# Fitting a nanobody to a DUF3892 protein, substitution by substitution

A protein surface that mixes tryptophans and leucines with charged and hydroxyl-bearing side chains poses an awkward problem. A binder must cover the greasy groups while compensating the polar ones for the water it displaces. The target here, a DUF3892 domain-containing protein from Nannocystis pusilla, presents such a surface, built largely from strands. All structures and binding outcomes below are computed predictions, and none comes from an experiment.

Target sequence: MTTEFWISHVDHETRTDGSKGGIERVCAWKHDVAARKLTDKKSYTRAQVVALLQAIDLGTRARLNVFYTTTLNETTSTWDRGAEVVLTRDGKYITTTPTDTTRDNLDELPKCDC

Starting nanobody (VHH): QVQLVESGGGLVQPGGSLRLSCAASGFTFRYYIMGWFRQDPGKEREFVAALSPTGVRTAYADSVKGRFTISRDNAKNTLYLQMNNPKPEDTAVYYCARTSHLSVIRDPKDYDYWGQGTQVTVSS

Predicted starting complex, target first:
């Protein structure tokens, strides 16, 4: 069974010139699909997320983990699932396909609170 | 460190009113569903009310509907329970609790942090 995580917050590296670097850490919930709940909000380093995205079942070769973005919808008071988070081509960073909504843009998520 | 601190308990006459407060710290309050529970000595904690992160969605135990109102002030990181027309059976220790669930939920096992409680006594 694939474990589903929802990233609600990110922290970026700060480059030496003060500009925003790559994502160094995320805060993610575990989504229990059957129970319809988000649990176990934890902080993960980029390296930990990369390792989880690369993990496969050795027998089936299926991916063991999937990550999505999420944001709190202020109108409905619900956590909305956003875009799937994937590895960059070099396998060292994480990204999403940018859209017009902040929910779907990993880099635009608020700073970690955990 | 997550902290929830209840206040506002005390003695109230039937038909009167009382407002409980829960001050939250150590987490981003507005992101979480919050609930109120109560407990009589020797019994399990009983669901009273729950409120979605922005206050739009609520759930109440049948025994308190129409009498109690749950609310929150996200700017002050405070959860409230307005207790109108209390009855002697509302006498209990009242607890504030936090859950990470996607929807309001009633089972105390699904709440991950709890306050120390505040006593409410409704005189006969």
């Amino acid at each position: 069974m694939t474990t589903e995580f929802w990233i609600s917050h990110v922290d970026h590296e700060t480059r030496t010139d003060g500009s925003k670097g790559g994502i160094e850490r995320v805060c993610a919930w575990k989504h229990d699909v059957a129970a319809r709940k988000l649990t176990d909000k934890k902080s993960y380093t980029r390296a930990q997320v990369v390792a989880l995205l690369q993990a496969i079942d050795l027998g089936t070769r299926a991916r063991l983990n999937v990550f999505y973005t999420t944001t709190l919808n202020e109108t409905t008071s619900t956590w909305d699932r956003g875009a799937e988070v994937v590895l960059t081509r070099d396998g060292k960073y994480i990204t999403t396909t940018p859209t017009d909504t902040t929910r779907d843009n990993l880099d635009e998520l608020p700073k970690c609170d955990c | 460190q997550v902290q929830l601190v209840e206040s506002g308990g005390g003695l109230v006459q039937p038909g009167g009113s009382l407002r409980l407060s829960c001050a939250a710290s150590g987490f981003t309050f507005r992101y979480y569903i919050m609930g109120w529970f109560r407990q009589d000595p020797g019994k399990e904690r009983e669901f009273v009310a729950a409120l979605s992160p922005t206050g739009v969605r609520t759930a109440y135990a049948d025994s308190v509907k129409g009498r109690f109102t749950i609310s929150r002030d996200n700017a002050k990181n405070t959860l409230y329970l307005q207790m109108n027309n209390p009855k002697p059976e509302d006498t209990a220790v009242y607890y504030c609790a936090r859950t990470s669930h996607l929807s309001v939920i009633r089972d105390p096992k699904d709440y991950d942090y709890w306050g120390q409680g505040t006593q409410v006594t409704v005189s006969s």

Numbering runs sequentially along each chain and follows no antibody scheme. Substitutions are always in the binder, whose recognition loops are CDR1, CDR2 and CDR3. Each trial modifies the working design, meaning the best so far, and is compared with it.

## Trial 1: Y32R and S52D

Binder Y32 lies in CDR1 and S52 in CDR2, but the starting design has no reliable placement on the target, so their partners are unknown. In the prediction, Y32R with S52D renders the binder less sticky. The placement stays uncertain, leaving no contacts to explain the loss, and neither substitution is kept.

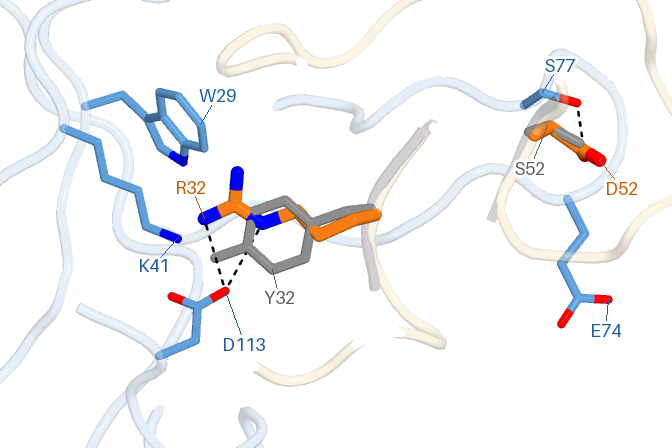
Y32R and S52D appear near target W29, K41, E74 and S77, with the old binder overlaid on the new pose, old side chains gray, new ones orange and target residues blue. Here and below, any dashes link polar atoms that lie close in one sampled model; the description keeps to bonds found in a majority of the models.

## Trial 2: T54S and R57E

These CDR2 substitutions remove a methyl group and reverse a charge, again at positions without known partners. The mutant is classed as reducing predicted affinity. It too lacks a trustworthy pose, so the cause is unclear, and the starting sequence remains the working design.

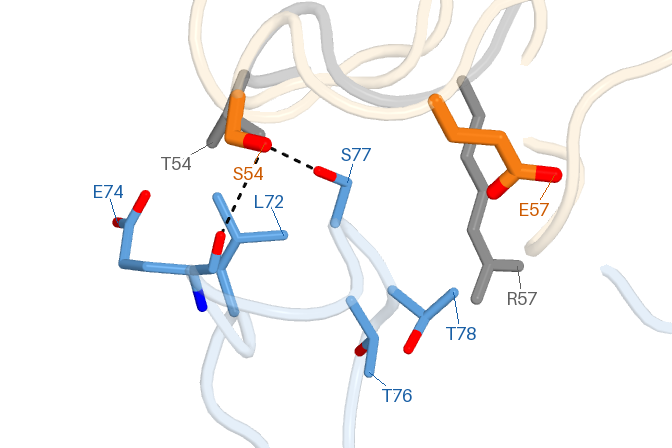
T54S and R57E are shown with target L72, E74, T76, S77 and T78.

## Trial 3: Y31E and K109E

Glutamates replace a CDR1 tyrosine and a CDR3 lysine, neither with assignable contacts. As far as predicted binding goes, the pair is greatly beneficial, and both enter the working design.

A defined pose emerges. Binder E31 lies against target W29 and W79, makes a backbone hydrogen bond to W79 and forms a salt bridge with target K41, although the like charge of target D113 is close. Binder E109 has no consistent partner. This suggests E31 matters more, but the trial cannot separate the two.

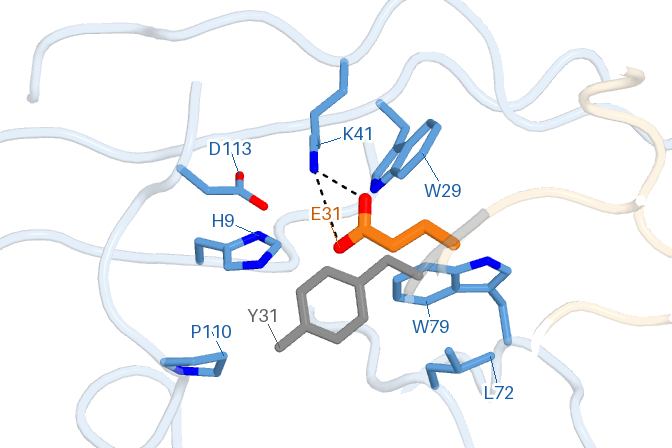
Y31E is shown among target H9, W29, K41, W79 and D113.

## Trial 4: Y32W and P53I

Binder Y32 rests on target W29, and P53, in CDR2, on target L72. Predicted affinity after Y32W and P53I is sharply reduced, and the pose becomes uncertain. Added bulk or loss of proline's rigidity could be responsible, though no contacts are available to say. Both are dropped.

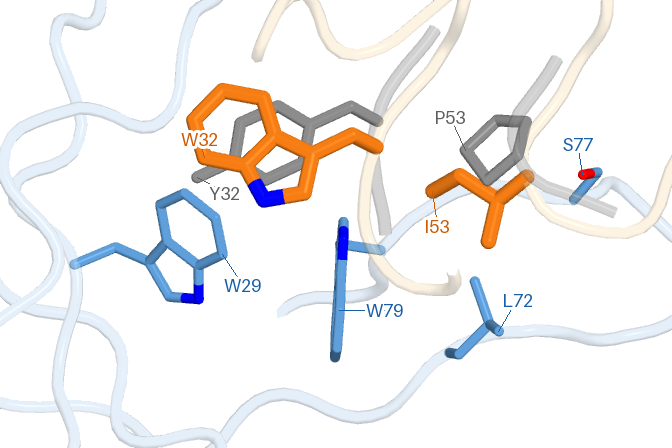
Y32W and P53I are shown with target W29, L72, S77 and W79.

## Trial 5: P53L and L102F

Binder P53 touches target L72. In CDR3, L102 nestles among target R36, L38 and W79, with a main-chain hydrogen bond to R36. Enlarging both makes the modelled binder far less sticky, so the working design stands.

Binder L53 adds target S77, while F102 adds target W6, H31 and K37. Touching more residues need not mean fitting better, and these additions may reflect crowding.

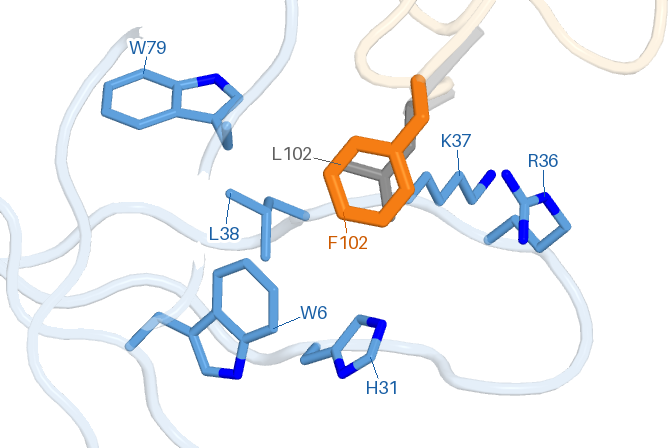
L102F is shown with target W6, H31, R36, K37, L38 and W79.

## Trial 6: E31F and R57K

Binder E31 pairs with target K41 beside the two tryptophans, and binder R57 hydrogen-bonds to the backbone of target T76. The prediction classes E31F with R57K as strongly affinity-reducing, and neither is kept.

Binder F31 meets target H9 and W79 but loses W29 and the salt bridge, while binder K57 only grazes target T76 and T78. Binder L102 also leaves target W79. These losses plausibly outweigh a new salt bridge from binder D110 to target K37.

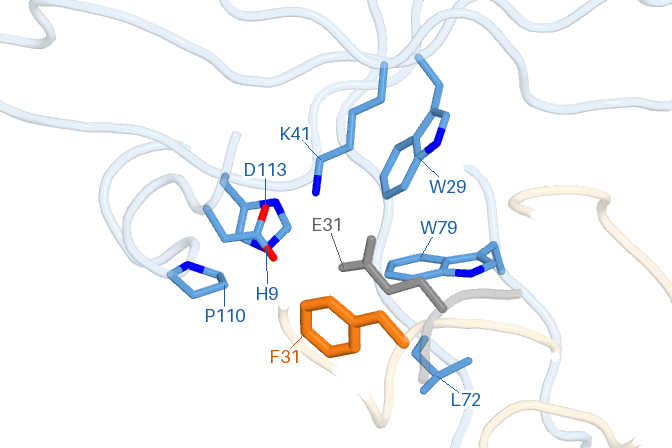
E31F is shown with target H9, W29, K41 and W79.

## Trial 7: R57K and L102F

Binder R57 holds the target T76 backbone, and L102 sits against target R36, L38 and W79. For computed binding, changing them to lysine and phenylalanine is highly detrimental. The shorter lysine again loses the hydrogen bond, and this time binder F102 lacks the main-chain bond to target R36. Either loss could matter, and both substitutions are discarded.

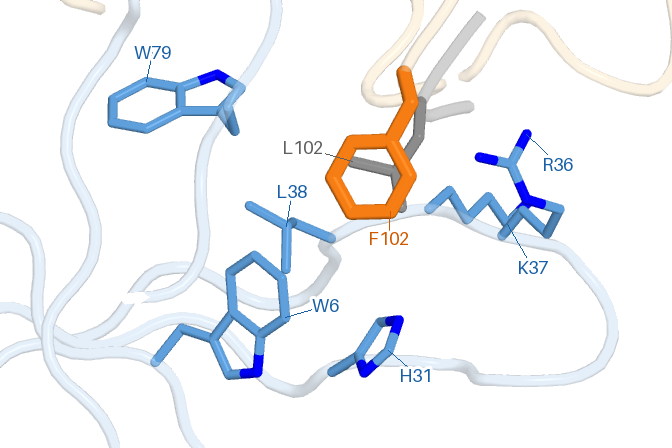
L102F is shown beside target W6, H31, R36, L38 and W79.

## Trial 8: Y32L and S52T

Binder Y32 contacts target W29, and S52 hydrogen-bonds to target S77. After Y32L and S52T, predicted affinity is much reduced, leaving the working design unchanged. Both replacements keep those partners, but binder R57 loses its bond to target T76. Threonine's extra methyl may nudge CDR2, or leucine may cover tryptophan less well than a ring does.

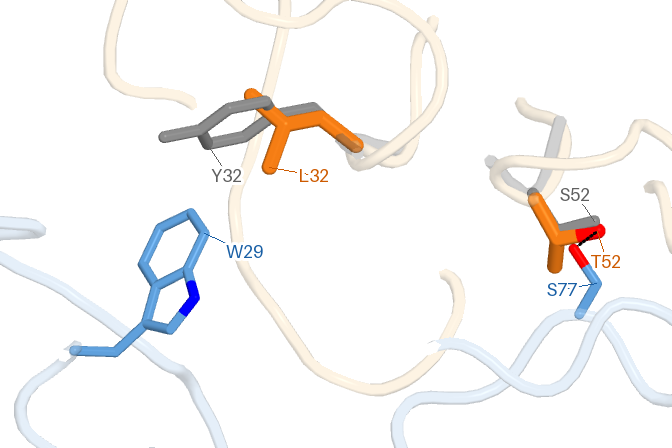
Y32L and S52T are shown with target W29 and S77.

## Trial 9: E31P and S52H

Binder E31 engages target W29, K41 and W79, while S52 bonds to target S77. Proline and histidine here render the binder much less sticky in the model, and are rejected. No dependable pose remains, so explanations are speculative: proline removes a charge and a backbone NH, and histidine needs more room than serine.

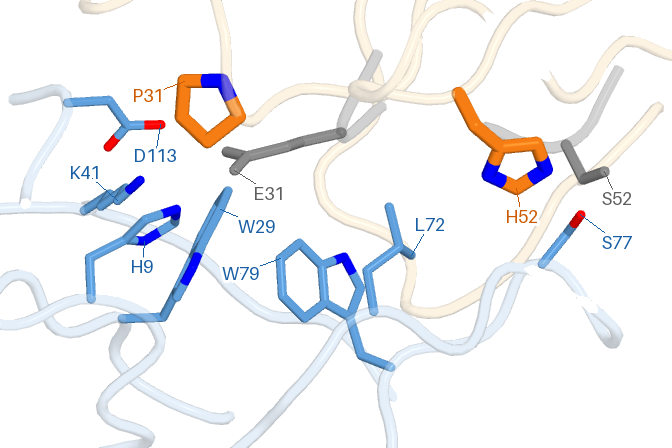
E31P and S52H are shown with target W29, K41, S77 and W79.

## Trial 10: S52D and S100A

Both binder serines make hydrogen bonds, S52 to target S77 and S100, in CDR3, to the target L38 backbone through its side chain and main chain. This mutant's predicted class is strongly affinity-reducing, and it is set aside. It cannot be placed reliably. Burying a charge or deleting a hydroxyl could be costly, but neither is isolated.

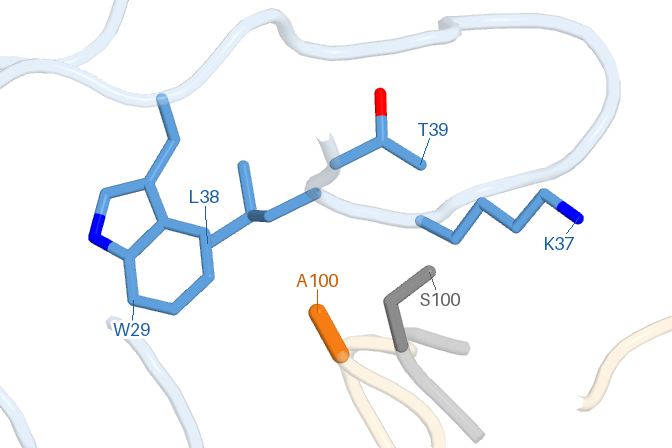
S100A is shown with target W29, K37, L38 and T39.

## Trial 11: L102M

Binder L102, lodged against target R36, L38 and W79, now changes alone. As far as modelled binding goes, methionine is detrimental, so leucine stays.

Binder M102 keeps the main-chain bond and reaches target W6, H31 and K37, but leaves W79. Binder D110 also gains a salt bridge with target K37. Together with the phenylalanine variants, this suggests that leucine's compact, branched shape is worth more than extra reach.

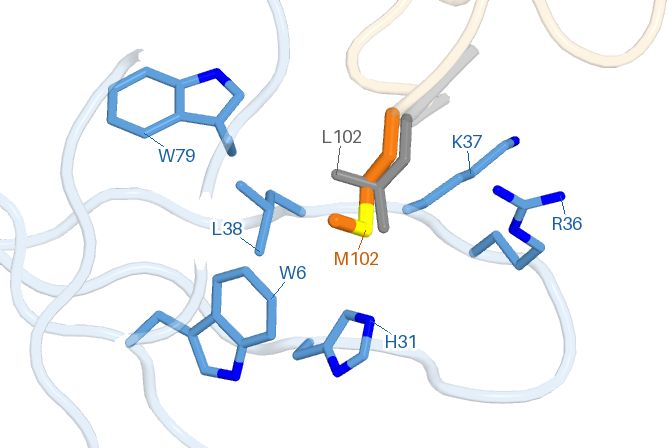
L102M is shown with target W6, H31, R36, K37, L38 and W79.

## Trial 12: E31D

Binder E31 spans target W29 and W79 to meet K41, and aspartate offers the same charge one methylene shorter. Predicted affinity after E31D falls steeply, and glutamate is retained.

Binder D31 preserves the salt bridge and its contacts with target W79, but no longer touches W29. Charge alone therefore seems insufficient, and glutamate's length probably lets it cover both tryptophans as well.

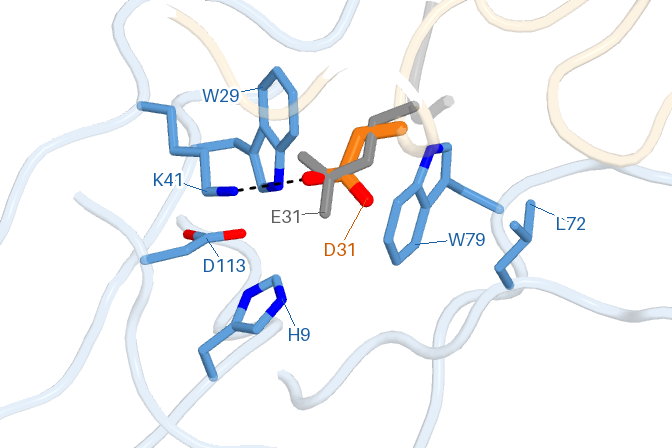
E31D is shown with target W29, K41, W79 and D113.

## Trial 13: P53M

Binder P53 contacts only target L72. Methionine renders the binder stickier in the prediction and joins the working design.

Binder M53 keeps that contact, extends to target T78 and makes a backbone hydrogen bond to target S77, although binder S100 loses its side-chain bond to target L38. A flexible, unbranched chain may suit this surface, and replacing proline also frees a backbone NH. Isoleucine and leucine free it too, but their trials carry second substitutions that cloud the comparison.

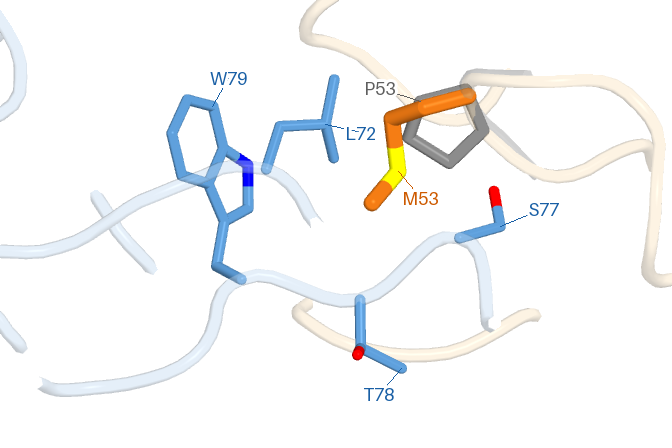
P53M is shown with target L72, S77, T78 and W79.

## Trial 14: T54F

Binder T54 touches target E74 and hydrogen-bonds to its backbone and to target S77. T54F is classed as about affinity-neutral in the model and is not adopted here.

The ring gives up the hydroxyl's bonds and lies across target L72, E74 and S77, keeping a backbone bond to S77. Nearby, binder V56 gains target T76, and binder M53 trades its hydrogen bond for packing. Gains and losses apparently cancel.

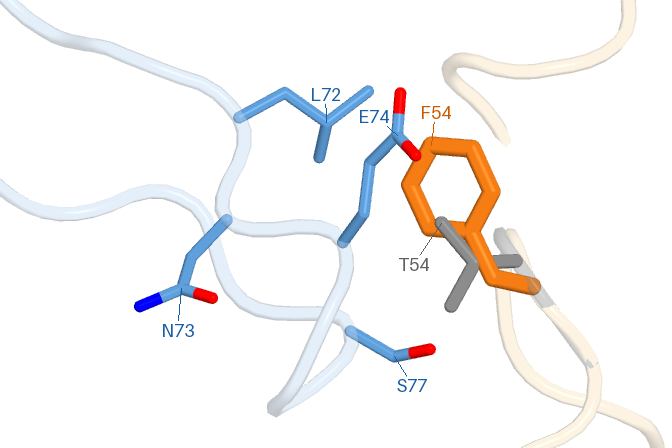
T54F is shown with target L72, N73, E74 and S77.

## Trial 15: M53P and T54V

Binder M53 covers target L72 and T78, T54 bonds to target E74, and both bond to target S77. For predicted binding, M53P with T54V is very detrimental, and the working design stands.

Proline retains only target L72, valine packs without hydrogen bonds, and binder E31 slips off target W29. Undoing P53M probably explains part of the loss, while valine's share is unresolved.

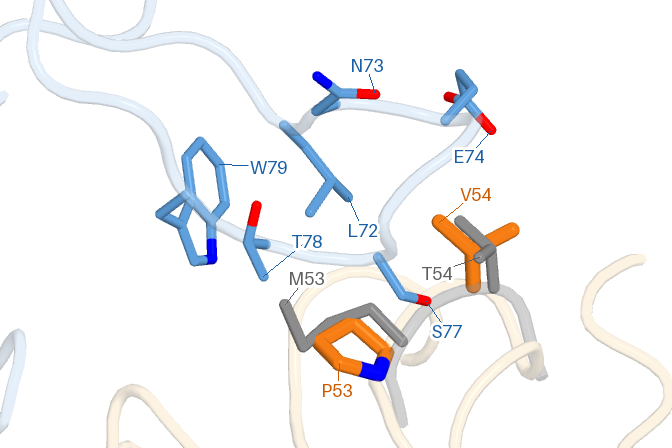
M53P and T54V are shown with target L72, E74, S77 and T78.

## Trial 16: T54G and R57K

The side chains of binder T54 and R57 together hydrogen-bond to target E74, T76 and S77. Computed affinity after T54G and R57K is greatly reduced, and both are dropped. Glycine keeps just a backbone bond to target S77, and lysine finds no lasting partner. CDR2 seems to surrender polar contacts with little packing in return.

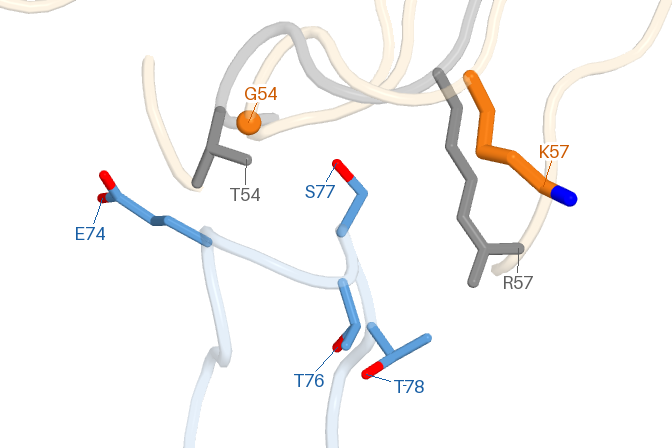
T54G and R57K are shown with target E74, T76, S77 and T78.

## Trial 17: T54F and S103D

Binder T54 bonds to target E74 and S77, while S103, in CDR3, merely brushes target R36. Together, T54F and S103D make the modelled binder stickier, and both are carried forward.

Binder F54 again covers target L72, E74 and S77, and binder R57 gains a bond to the target S77 backbone. Since T54F alone is about neutral, S103D appears to supply the advantage, at least alongside phenylalanine. Yet binder D103 hardly contacts target R36. Longer-range attraction to that positive charge is plausible, but direct contacts do not establish it.

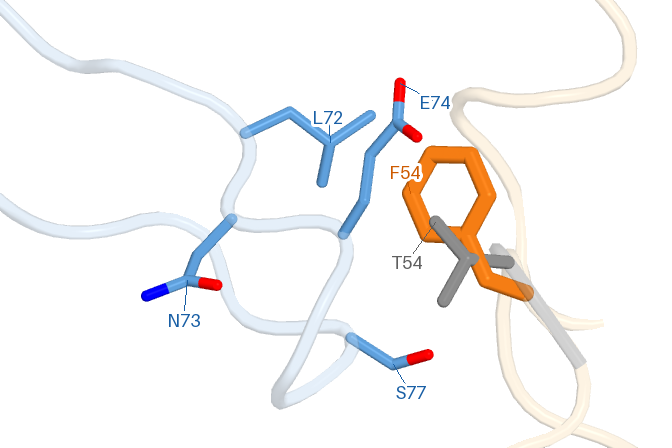
T54F is shown against target L72, N73, E74 and S77.

## Trial 18: Y32F and H101S

Binder Y32 rests on target W29. In CDR3, H101 lies along target R36 and K37 and bonds to the target A35 backbone. The double mutant is predicted to be roughly affinity-neutral, so the working design stays.

Binder F32 still meets target W29, whereas S101 loses most of histidine's contacts. Binder S100 regains its side-chain bond to target L38, and binder D110 leans on target K37, which may compensate.

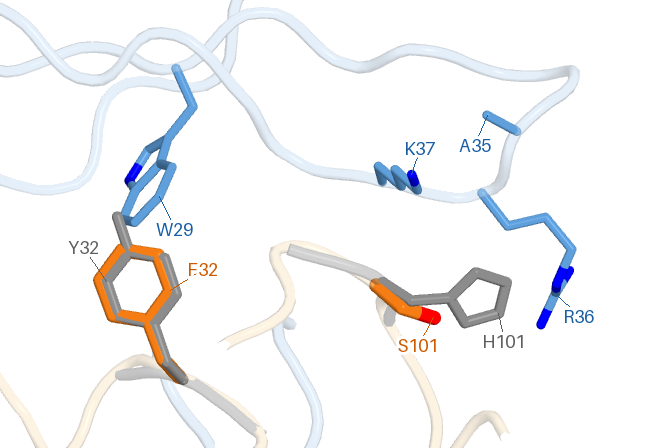
Y32F and H101S are shown with target W29, A35, R36 and K37.

## Trial 19: E31Y and M53P

Binder E31 contacts target W29, K41 and W79, and M53 covers target L72, S77 and T78. As far as predicted binding goes, restoring both starting residues is severely detrimental, and neither is kept.

Binder Y31 hydrogen-bonds to target H9 and D113 but abandons W29 and K41, while proline loses target T78. The salt bridge from binder R30 to target E74 also disappears. The new bonds, including a bridge from binder D103 to target R36, apparently cannot repay these losses.

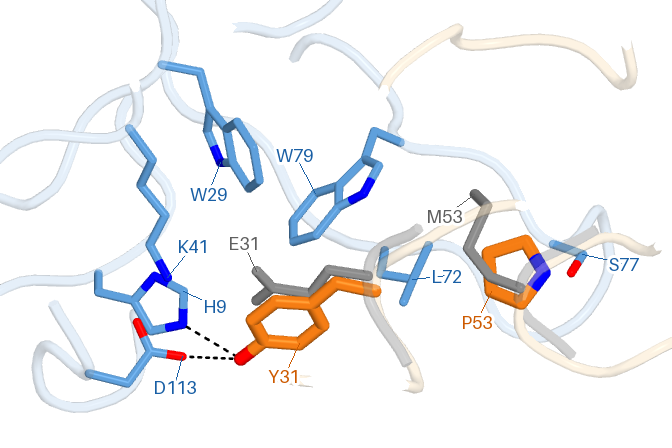
E31Y and M53P are shown with target H9, W29, K41, L72, W79 and D113.

## The resulting design

The best design comes from trial 17 and carries Y31E, P53M, T54F, S103D and K109E. It has a confidently modelled interface and is predicted to bind far better than the start.

Final sequence: QVQLVESGGGLVQPGGSLRLSCAASGFTFREYIMGWFRQDPGKEREFVAALSMFGVRTAYADSVKGRFTISRDNAKNTLYLQMNNPKPEDTAVYYCARTSHLDVIRDPEDYDYWGQGTQVTVSS

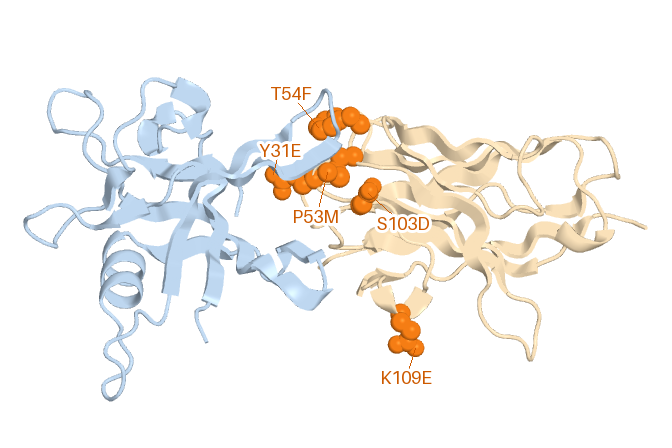
The whole complex shows the target in pale blue and the binder in pale orange, with side chains that differ from the start as orange spheres.

## What this target wants from a binder

In CDR1, the predictions favor glutamate at binder position 31, long enough to cover target W29 and W79 while pairing with K41. Tyrosine or phenylalanine at 32 appears to suit target W29.

In CDR2, they favor serine at 52, methionine at 53, threonine or phenylalanine at 54 and arginine at 57, which together grip the target from L72 to T78. In CDR3, they favor leucine at 102, with main-chain bonds from binder positions 100 and 102 to target L38 and R36. Aspartate at 103 seems helpful, while the contribution of binder E109 is untested alone.

The clearest things to avoid are shortening binder E31 to aspartate and exchanging L102 for methionine. Larger residues at 52, lysine at 57 and phenylalanine at 102 also accompany weaker predicted binding, though only in paired substitutions. Overall, the predictions favor side chains of suitable length and shape over those that simply touch more of the target.